Designing a nanobody against the flavin reductase RutF

The target is RutF, an NADH-FMN oxidoreductase of the flavin reductase (DIM6/NTAB) family from Micromonospora.

Target sequence: MDEDDLSVPHRPDTGWLCADCARPWPCPIFRGRLRILYHRESDKLVTFMEHFRERAAEELTDLSPAEIEARFLGWISDPPPRRRLRSI

Starting nanobody, numbered sequentially along the chain: QVQLQESGGGLVQAGGSLRLSCAGSGRTSSIDRVAWFRQAPGKEREFVSSIELSSGTTVYRDSVKGRFTIARDNAANAVYLQMNSLKPEDTAVYYCAAIDYRTLIIYWGQGTQVTVSS

Co-folded model of the target and the binder:
Amino acid sequence: MDEDDLSVPHRPDTGWLCADCARPWPCPIFRGRLRILYHRESDKLVTFMEHFRERAAEELTDLSPAEIEARFLGWISDPPPRRRLRSI
Amino acid sequence: QVQLQESGGGLVQAGGSLRLSCAGSGRTSSIDRVAWFRQAPGKEREFVSSIELSSGTTVYRDSVKGRFTIARDNAANAVYLQMNSLKPEDTAVYYCAAIDYRTLIIYWGQGTQVTVSS
């Protein structure tokens, strides 16, 4: 029942993809690990991720500033309570 | 490059106490956040407590607040979890974890068993 194999690092490669699952880094597994490590400290998680956002913005020049912010910071905010119905 | 080793687990009766230690070896200079997790058989891993070493800021799962204390061991390269007023529901394997902020590697210990009998 465990989808997160803790022996797999899920670090970024030189192109900012996850070296283990090929999804854009931070990948969903790494995001989950960070939310757990920064439990109730999302302000400090933002500070941690800001260094990577700044570096990625210099390297991923095809992405707009809004896309970079969404990818590196936008997932950190405390999500609203989950609902049964999806909204668009 | 970093190894984390938990110790201090064991069997204790409800109401008792244990002190877990998470000792780091190797290149630990980029470790600033250490957390404790626990996992009971057939259950999902859950957060217990964390400490940011530079600030001393601590966080606790609500169910352990007032019973558990996480702290840095000033004399050692270690963090401990003092667990008081233990309950059977605290029974689990306890793991420590740390992130190296330069390499983004998350290190996990091998775990130490805590068993609280009623």

Every structure and binding effect described here is computed rather than measured.

1. Problem: What happens on changing the binder's arginine 33 to glutamate and isoleucine 105 to glutamine? Solution: Predicted binding is far weaker, and the nanobody cannot be placed reliably. Its Arg33 originally lies against target Leu37 and Tyr38 and forms a salt bridge with target Glu41, so reversing the charge probably turns attraction into repulsion. Losing binder Ile105, which rests on target Arg11, may also contribute.

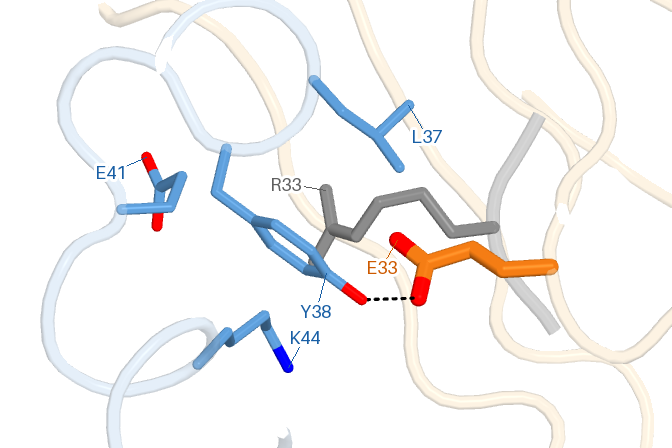
Arginine 33 to glutamate near target Leu37, Tyr38 and Glu41, with the old side chain gray, the new one orange and target residues blue. Dashes in these pictures mark polar contacts in a single prediction; some don't hold up in repeat predictions, and the text doesn't count them.

2. Problem: How does the starting design respond to serine 50 to phenylalanine and leucine 104 to phenylalanine? Solution: It becomes a much poorer predicted binder, with an uncertain position. Binder Ser50 originally grazes target Leu37 and Glu41, while Leu104, in the CDR3 loop, nestles among target Pro12, Trp25, Phe48 and Phe52. A rigid ring could crowd either site.

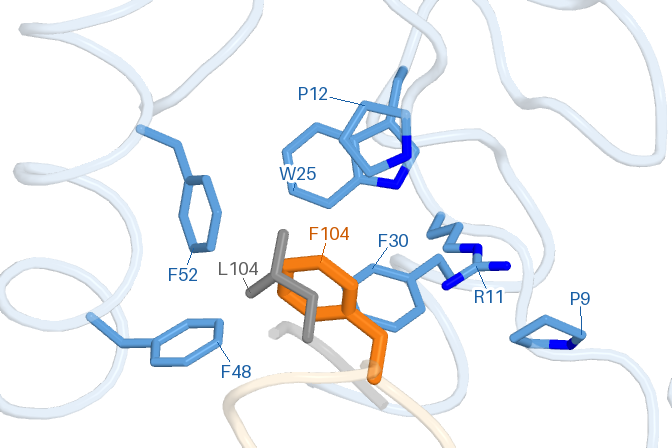
Leucine 104 to phenylalanine among target Pro12, Trp25, Phe48 and Phe52.

3. Problem: What if arginine 33 to glutamate comes with isoleucine 105 to valine? Solution: This pair is also expected to hurt badly, and no dependable complex emerges. Valine keeps binder position 105 hydrophobic, so suspicion falls on the shared charge reversal beside target Glu41, although neither round isolates it.

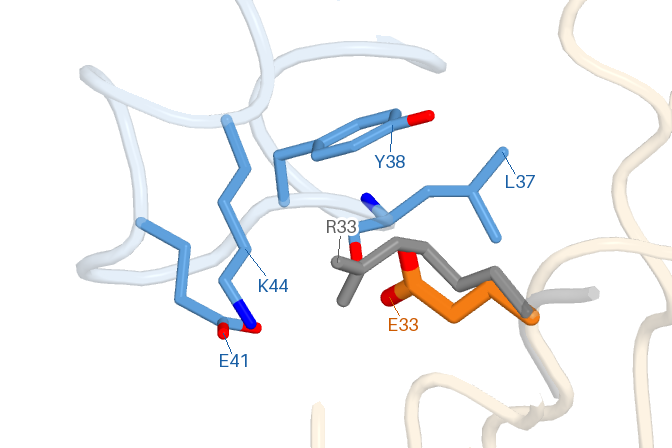
Arginine 33 to glutamate, overlaid on the earlier design's pose beside target Leu37, Tyr38 and Glu41.

4. Problem: What comes of changing aspartate 32 to valine and tyrosine 101 to aspartate? Solution: The modelled interface improves, and both changes enter the running best. Binder Asp32 has no stable partner, whereas Val32 brushes target Tyr38. Binder Tyr101 only skims target Phe48 and Phe52, while the shorter Asp101 settles against Phe48. Either change could improve the fit to this aromatic surface.

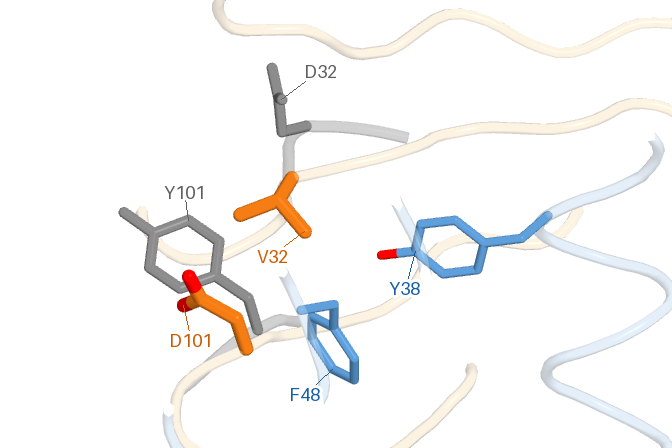
Tyrosine 101 to aspartate and aspartate 32 to valine, with target Tyr38 and Phe48.

5. Problem: How do arginine 33 to leucine and alanine 35 to leucine fare in CDR1? Solution: The variant is predicted to bind far more weakly than the running best and lacks a convincing placement. Leucine cannot replace the salt bridge to target Glu41, and it adds bulk where binder Ala35 just reaches target Leu37.

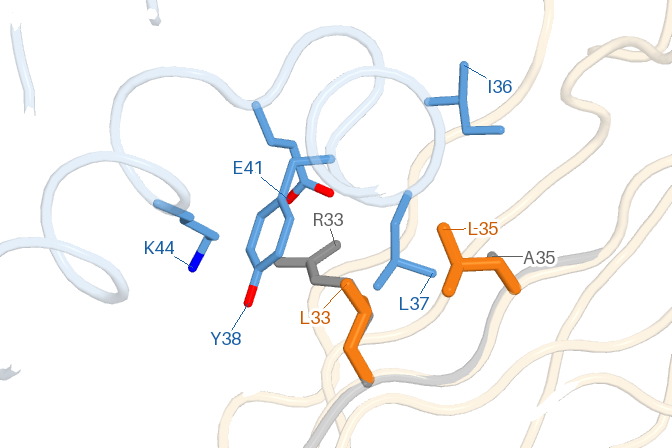
Arginine 33 to leucine and alanine 35 to leucine, overlaid on the earlier design's pose near target Leu37, Tyr38 and Glu41.

6. Problem: What about alanine 35 to proline with aspartate 101 to glutamate? Solution: The modelled interface deteriorates sharply, leaving no trustworthy arrangement to inspect. Proline removes a backbone hydrogen bond donor and may distort the binder near target Leu37. Glutamate lengthens the acidic side chain that lies against target Phe48, which could also matter.

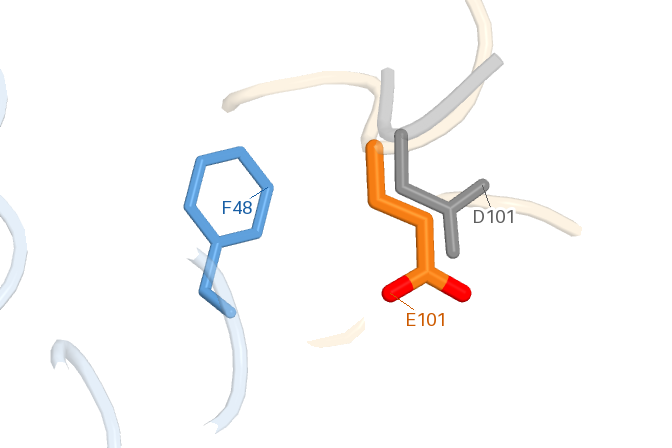
Aspartate 101 to glutamate beside target Phe48.

7. Problem: What follows from valine 32 to alanine and isoleucine 105 to valine? Solution: The result is a far poorer predicted binder. Binder residue 32 loses its light touch on target Tyr38, and residue 105 keeps target Arg11 but gives up Pro9. Binder Ser50 also loses a hydrogen bond to target Glu41, and binder Thr57 leaves target Lys44. Shortening both side chains seems to loosen the wider interface.

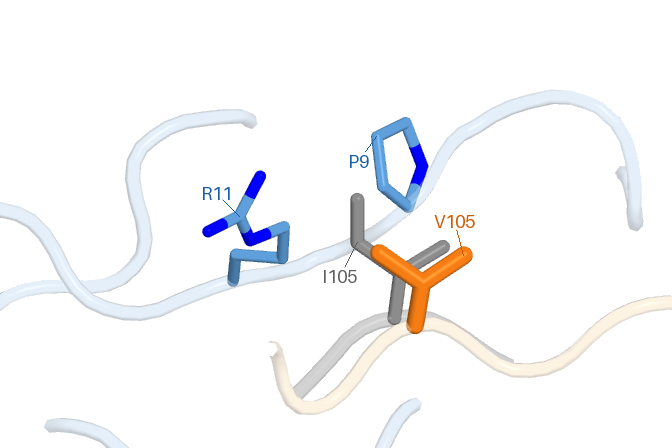
Isoleucine 105 to valine beside target Pro9 and Arg11.

8. Problem: Where do aspartate 101 to leucine and leucine 104 to proline lead? Solution: This design is predicted to bind more tightly and becomes the running best. Binder Leu101 covers target Phe48, His51 and Phe52, where aspartate reaches only Phe48. Binder Pro104 retains target Pro12, Trp25 and Phe52 but releases Phe48, which binder Val32 now meets. Hydrophobic leucine plausibly suits these rings, and proline may stiffen the loop, but their effects cannot be separated.

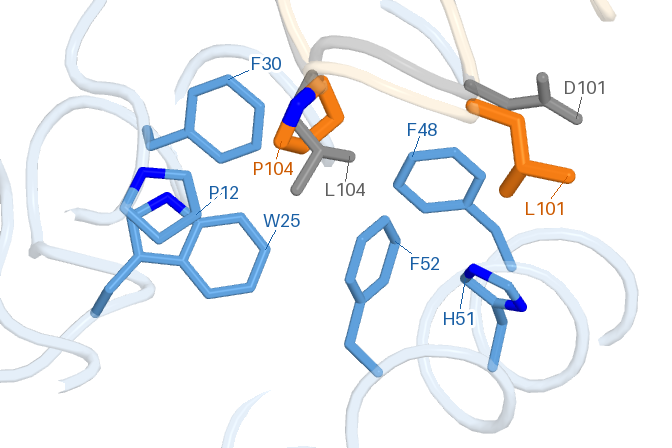
Leucine 104 to proline and aspartate 101 to leucine, with target Pro12, Trp25, Phe48, His51 and Phe52.

9. Problem: What is the effect of valine 59 to glycine and leucine 101 to phenylalanine? Solution: Predicted binding is about the same, so the running best stands. Binder residue 59 now only grazes target Glu41, and residue 101 only grazes target Phe48, His51 and Phe52. Gains elsewhere may compensate, including a hydrogen bond from binder Arg33 to the backbone of target Leu37.

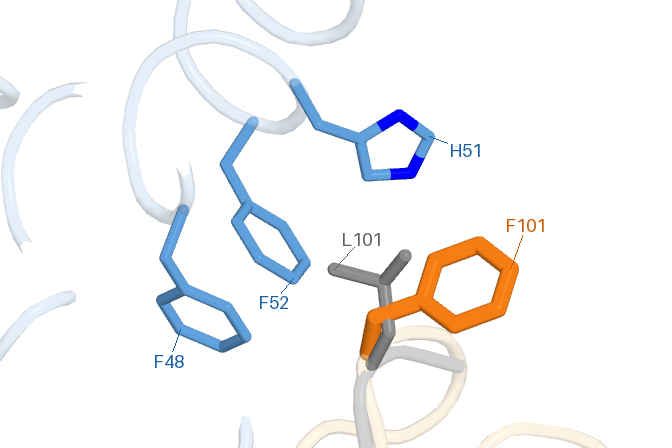
Leucine 101 to phenylalanine beside target Phe48, His51 and Phe52.

10. Problem: How does the binder take leucine 101 to aspartate and proline 104 to serine? Solution: Together they are expected to hurt greatly. Binder Asp101 holds only target Phe48, and binder Ser104 only target Phe52, giving up target His51, Pro12 and Trp25 between them. Small polar side chains probably cover this largely hydrophobic patch too poorly.

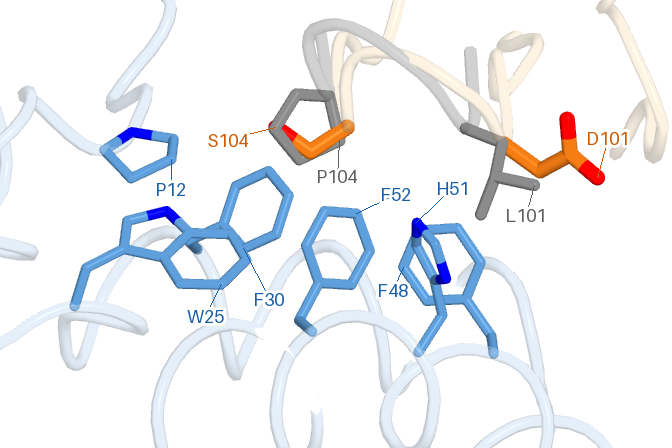
Proline 104 to serine and leucine 101 to aspartate, with target Pro12, Trp25, Phe48, His51 and Phe52.

11. Problem: What do glutamate 52 to asparagine and isoleucine 99 to valine do? Solution: Expected binding falls steeply, and the nanobody's position becomes unclear. In the running best, binder Glu52 lies against target Lys44, and binder Ile99 spans target Leu37 and Phe48. Removing a complementary charge, shortening that hydrophobic bridge, or both could be responsible.

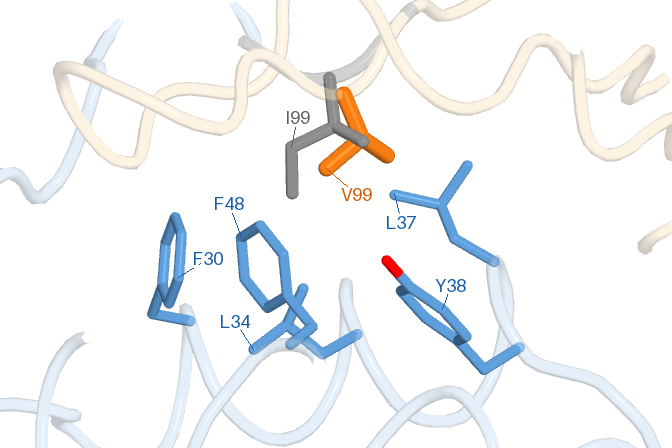
Isoleucine 99 to valine among target Leu37, Tyr38 and Phe48.

12. Problem: What happens with arginine 33 to isoleucine and isoleucine 105 to methionine? Solution: They make a much poorer predicted binder with no reliable docking position. Isoleucine offers target Glu41 no positive charge, and flexible methionine may fit target Pro9 and Arg11 less well than the branched side chain it replaces.

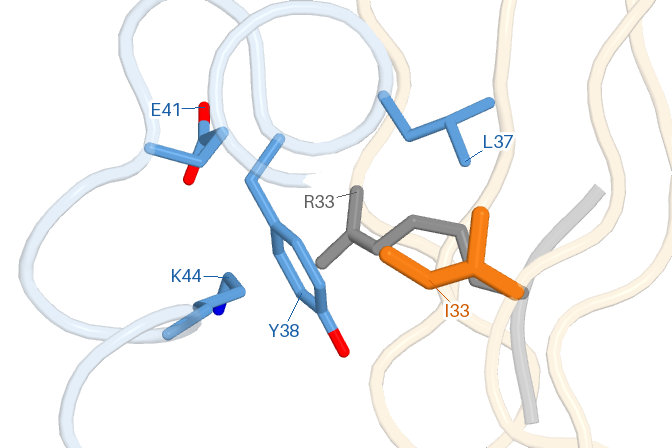
Arginine 33 to isoleucine near target Leu37, Tyr38 and Glu41.

13. Problem: How do serine 55 to threonine and proline 104 to arginine compare with the running best? Solution: The modelled interface deteriorates greatly. Binder Arg104 keeps proline's contacts with target Pro12, Trp25 and Phe52, but brings a positive charge near target Arg55, a likely source of repulsion. Binder residue 55 also loses its faint contact with target Lys44.

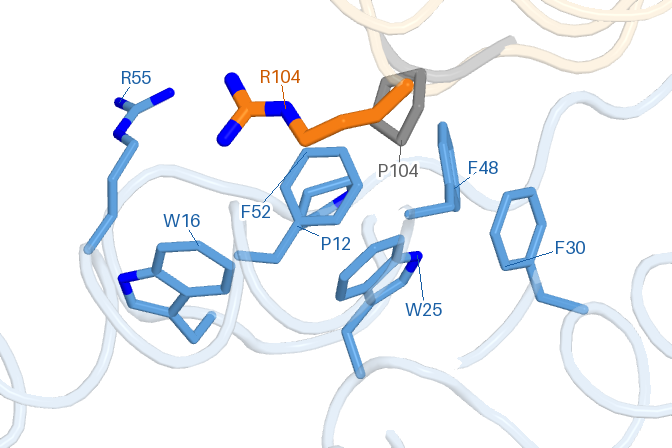
Proline 104 to arginine among target Pro12, Trp25, Phe52 and Arg55.

14. Problem: What results from alanine 35 to glycine and threonine 103 to asparagine? Solution: The pair is predicted to bind more weakly. Binder residue 35 still brushes target Leu37, while residue 103 keeps a light touch on target Arg11 and loses one on Pro12. These small differences do not clearly explain the outcome.

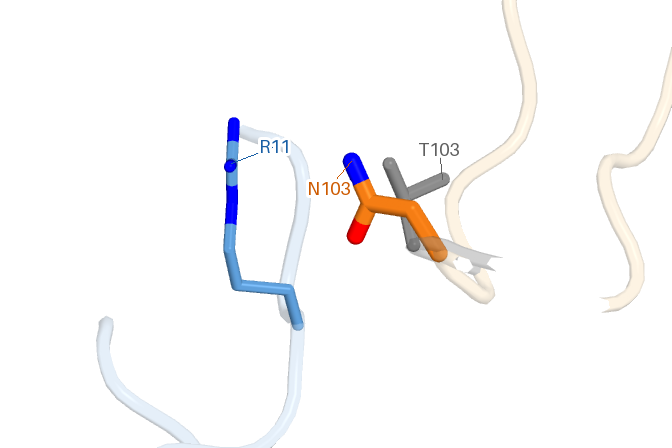
Threonine 103 to asparagine beside target Arg11.

15. Problem: What about glutamate 52 to aspartate and threonine 57 to serine, both in CDR2? Solution: This is a better predicted binder, and both changes carry forward. Binder Asp52 stays against target Lys44, while binder Ser57 hydrogen bonds to target Glu41, which threonine only skims. Binder Arg33 gains close contact with that glutamate and a hydrogen bond to target Leu37's backbone, and binder Val59 reaches target Arg40. The smaller side chains may let this polar region settle closer.

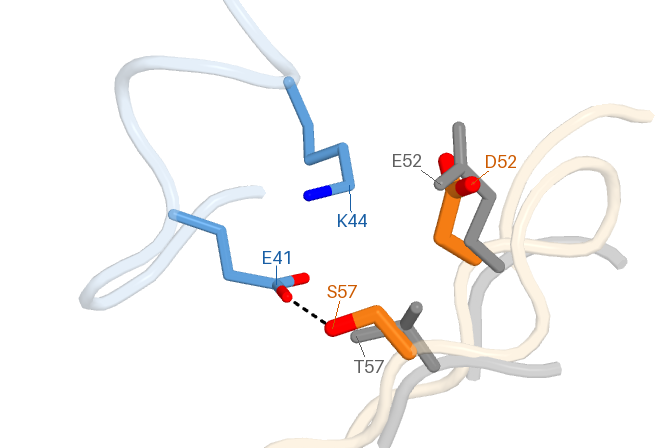
Glutamate 52 to aspartate and threonine 57 to serine, with target Glu41 and Lys44.

16. Problem: What comes of serine 55 to lysine and leucine 101 to arginine? Solution: The combination is expected to hurt. Binder Lys55 loses serine's slight contact with target Lys44, perhaps through repulsion. Binder Arg101 keeps target Phe48 and His51 but drops Phe52, and binder Arg33 loses its gains from the previous round.

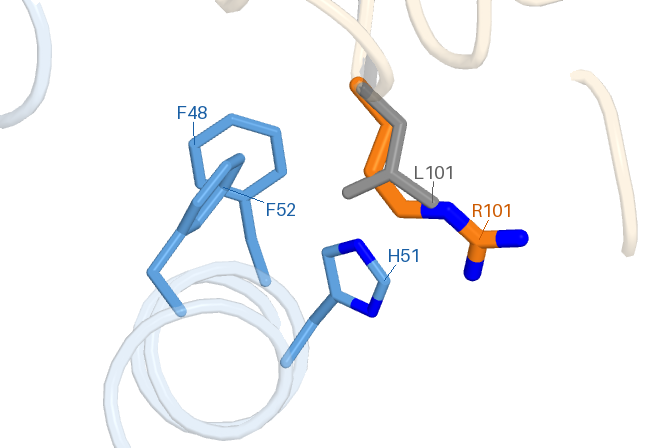
Leucine 101 to arginine beside target Phe48, His51 and Phe52.

17. Problem: How do arginine 33 to threonine and alanine 35 to leucine fare? Solution: Predicted binding is much weaker. Binder Leu35 presses on target Leu37 more fully than alanine does, but binder Thr33 merely grazes target Tyr38, losing arginine's salt bridge and backbone hydrogen bond. Binder Ser57 also loses its bond to target Glu41. Extra hydrophobic contact apparently cannot replace this polar network.

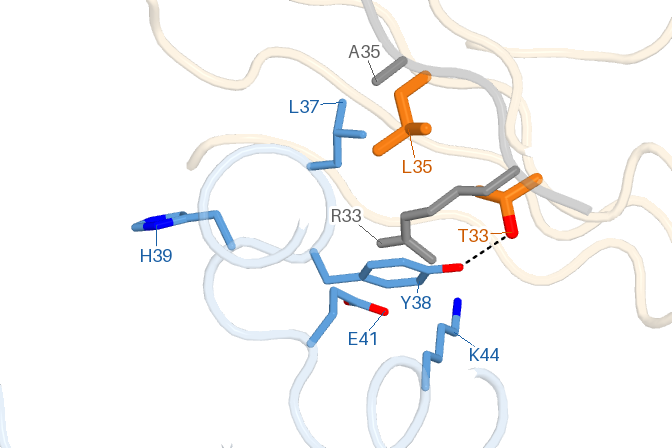
Arginine 33 to threonine and alanine 35 to leucine near target Leu37, Tyr38 and Glu41.

18. Problem: What follows from serine 50 to tyrosine and aspartate 100 to glutamate? Solution: The modelled interface deteriorates severely. Binder Tyr50 turns serine's light touch on target Glu41 into a hydrogen bond, but binder Ser57 loses its own, and binder Arg33 and Asp52 lose packing. The ring may displace these neighbours. Binder residue 100 only brushes target Phe48 either way.

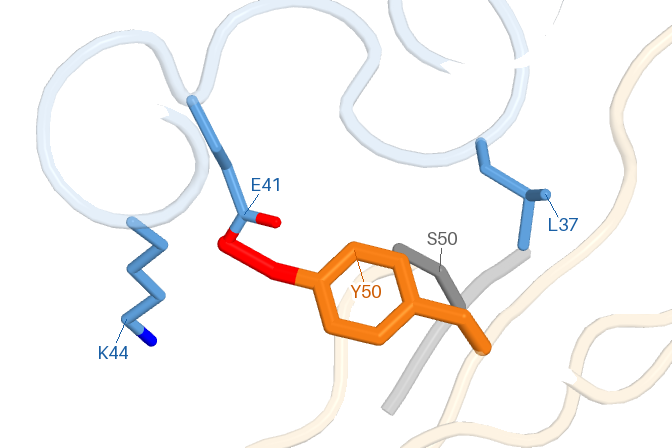
Serine 50 to tyrosine near target Leu37, Glu41 and Lys44.

19. Problem: What do leucine 101 to methionine and isoleucine 106 to tyrosine do? Solution: The variant is predicted to bind far more weakly. Binder Met101 keeps leucine's partners, while binder Tyr106 holds the target's Arg33 and Leu37 but loses its Phe30. The binder's own Arg33 loses its hydrogen bond to target Leu37. A poor tyrosine fit is plausible, though methionine may contribute.

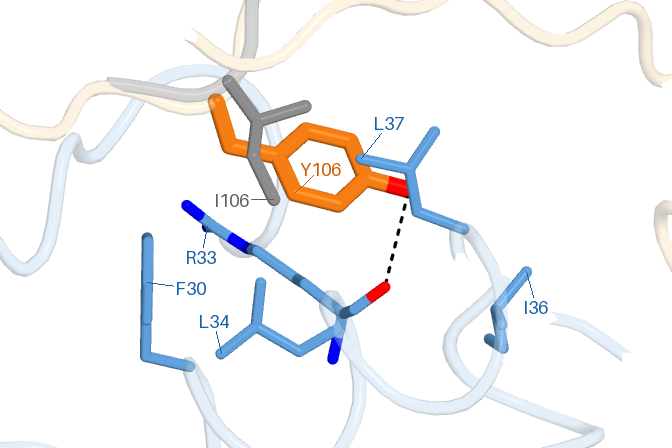
Isoleucine 106 to tyrosine among target Phe30, Arg33 and Leu37.

The overall best is the design from round 15, a far better predicted binder than the start, with a confidently modelled interface. It carries aspartate 32 to valine, glutamate 52 to aspartate, threonine 57 to serine, tyrosine 101 to leucine and leucine 104 to proline.

Final sequence: QVQLQESGGGLVQAGGSLRLSCAGSGRTSSIVRVAWFRQAPGKEREFVSSIDLSSGSTVYRDSVKGRFTIARDNAANAVYLQMNSLKPEDTAVYYCAAIDLRTPIIYWGQGTQVTVSS

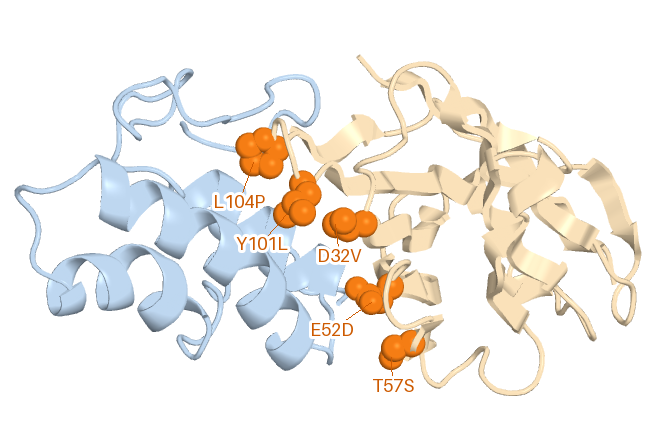
The final complex, with the target pale blue, the binder pale orange and side chains that differ from the start as orange spheres.

Against this target, the predictions favor a compact hydrophobic CDR3. Binder Leu101 and Pro104 cover the aromatic patch around target Trp25, Phe48 and Phe52, joined by Val32 from CDR1. Binder Ile99 and Ile106 meet target Leu37, and binder Ile105 lies on target Pro9 and Arg11. The framework's Phe37, Phe47 and Trp108 add contacts but remain untested.

Around target Glu41 and Lys44, the predictions favor a polar network on the binder: arginine at 33 for its salt bridge and backbone hydrogen bond, a small hydroxyl side chain at 57 and a short acid at 52. They disfavor designs that replace binder Arg33, put aromatic rings at 50, 104 or 106, shorten Ile99 or Ile105, or add positive charge at 55, 101 or 104. Because every change comes with a partner, each single-position preference remains an inference.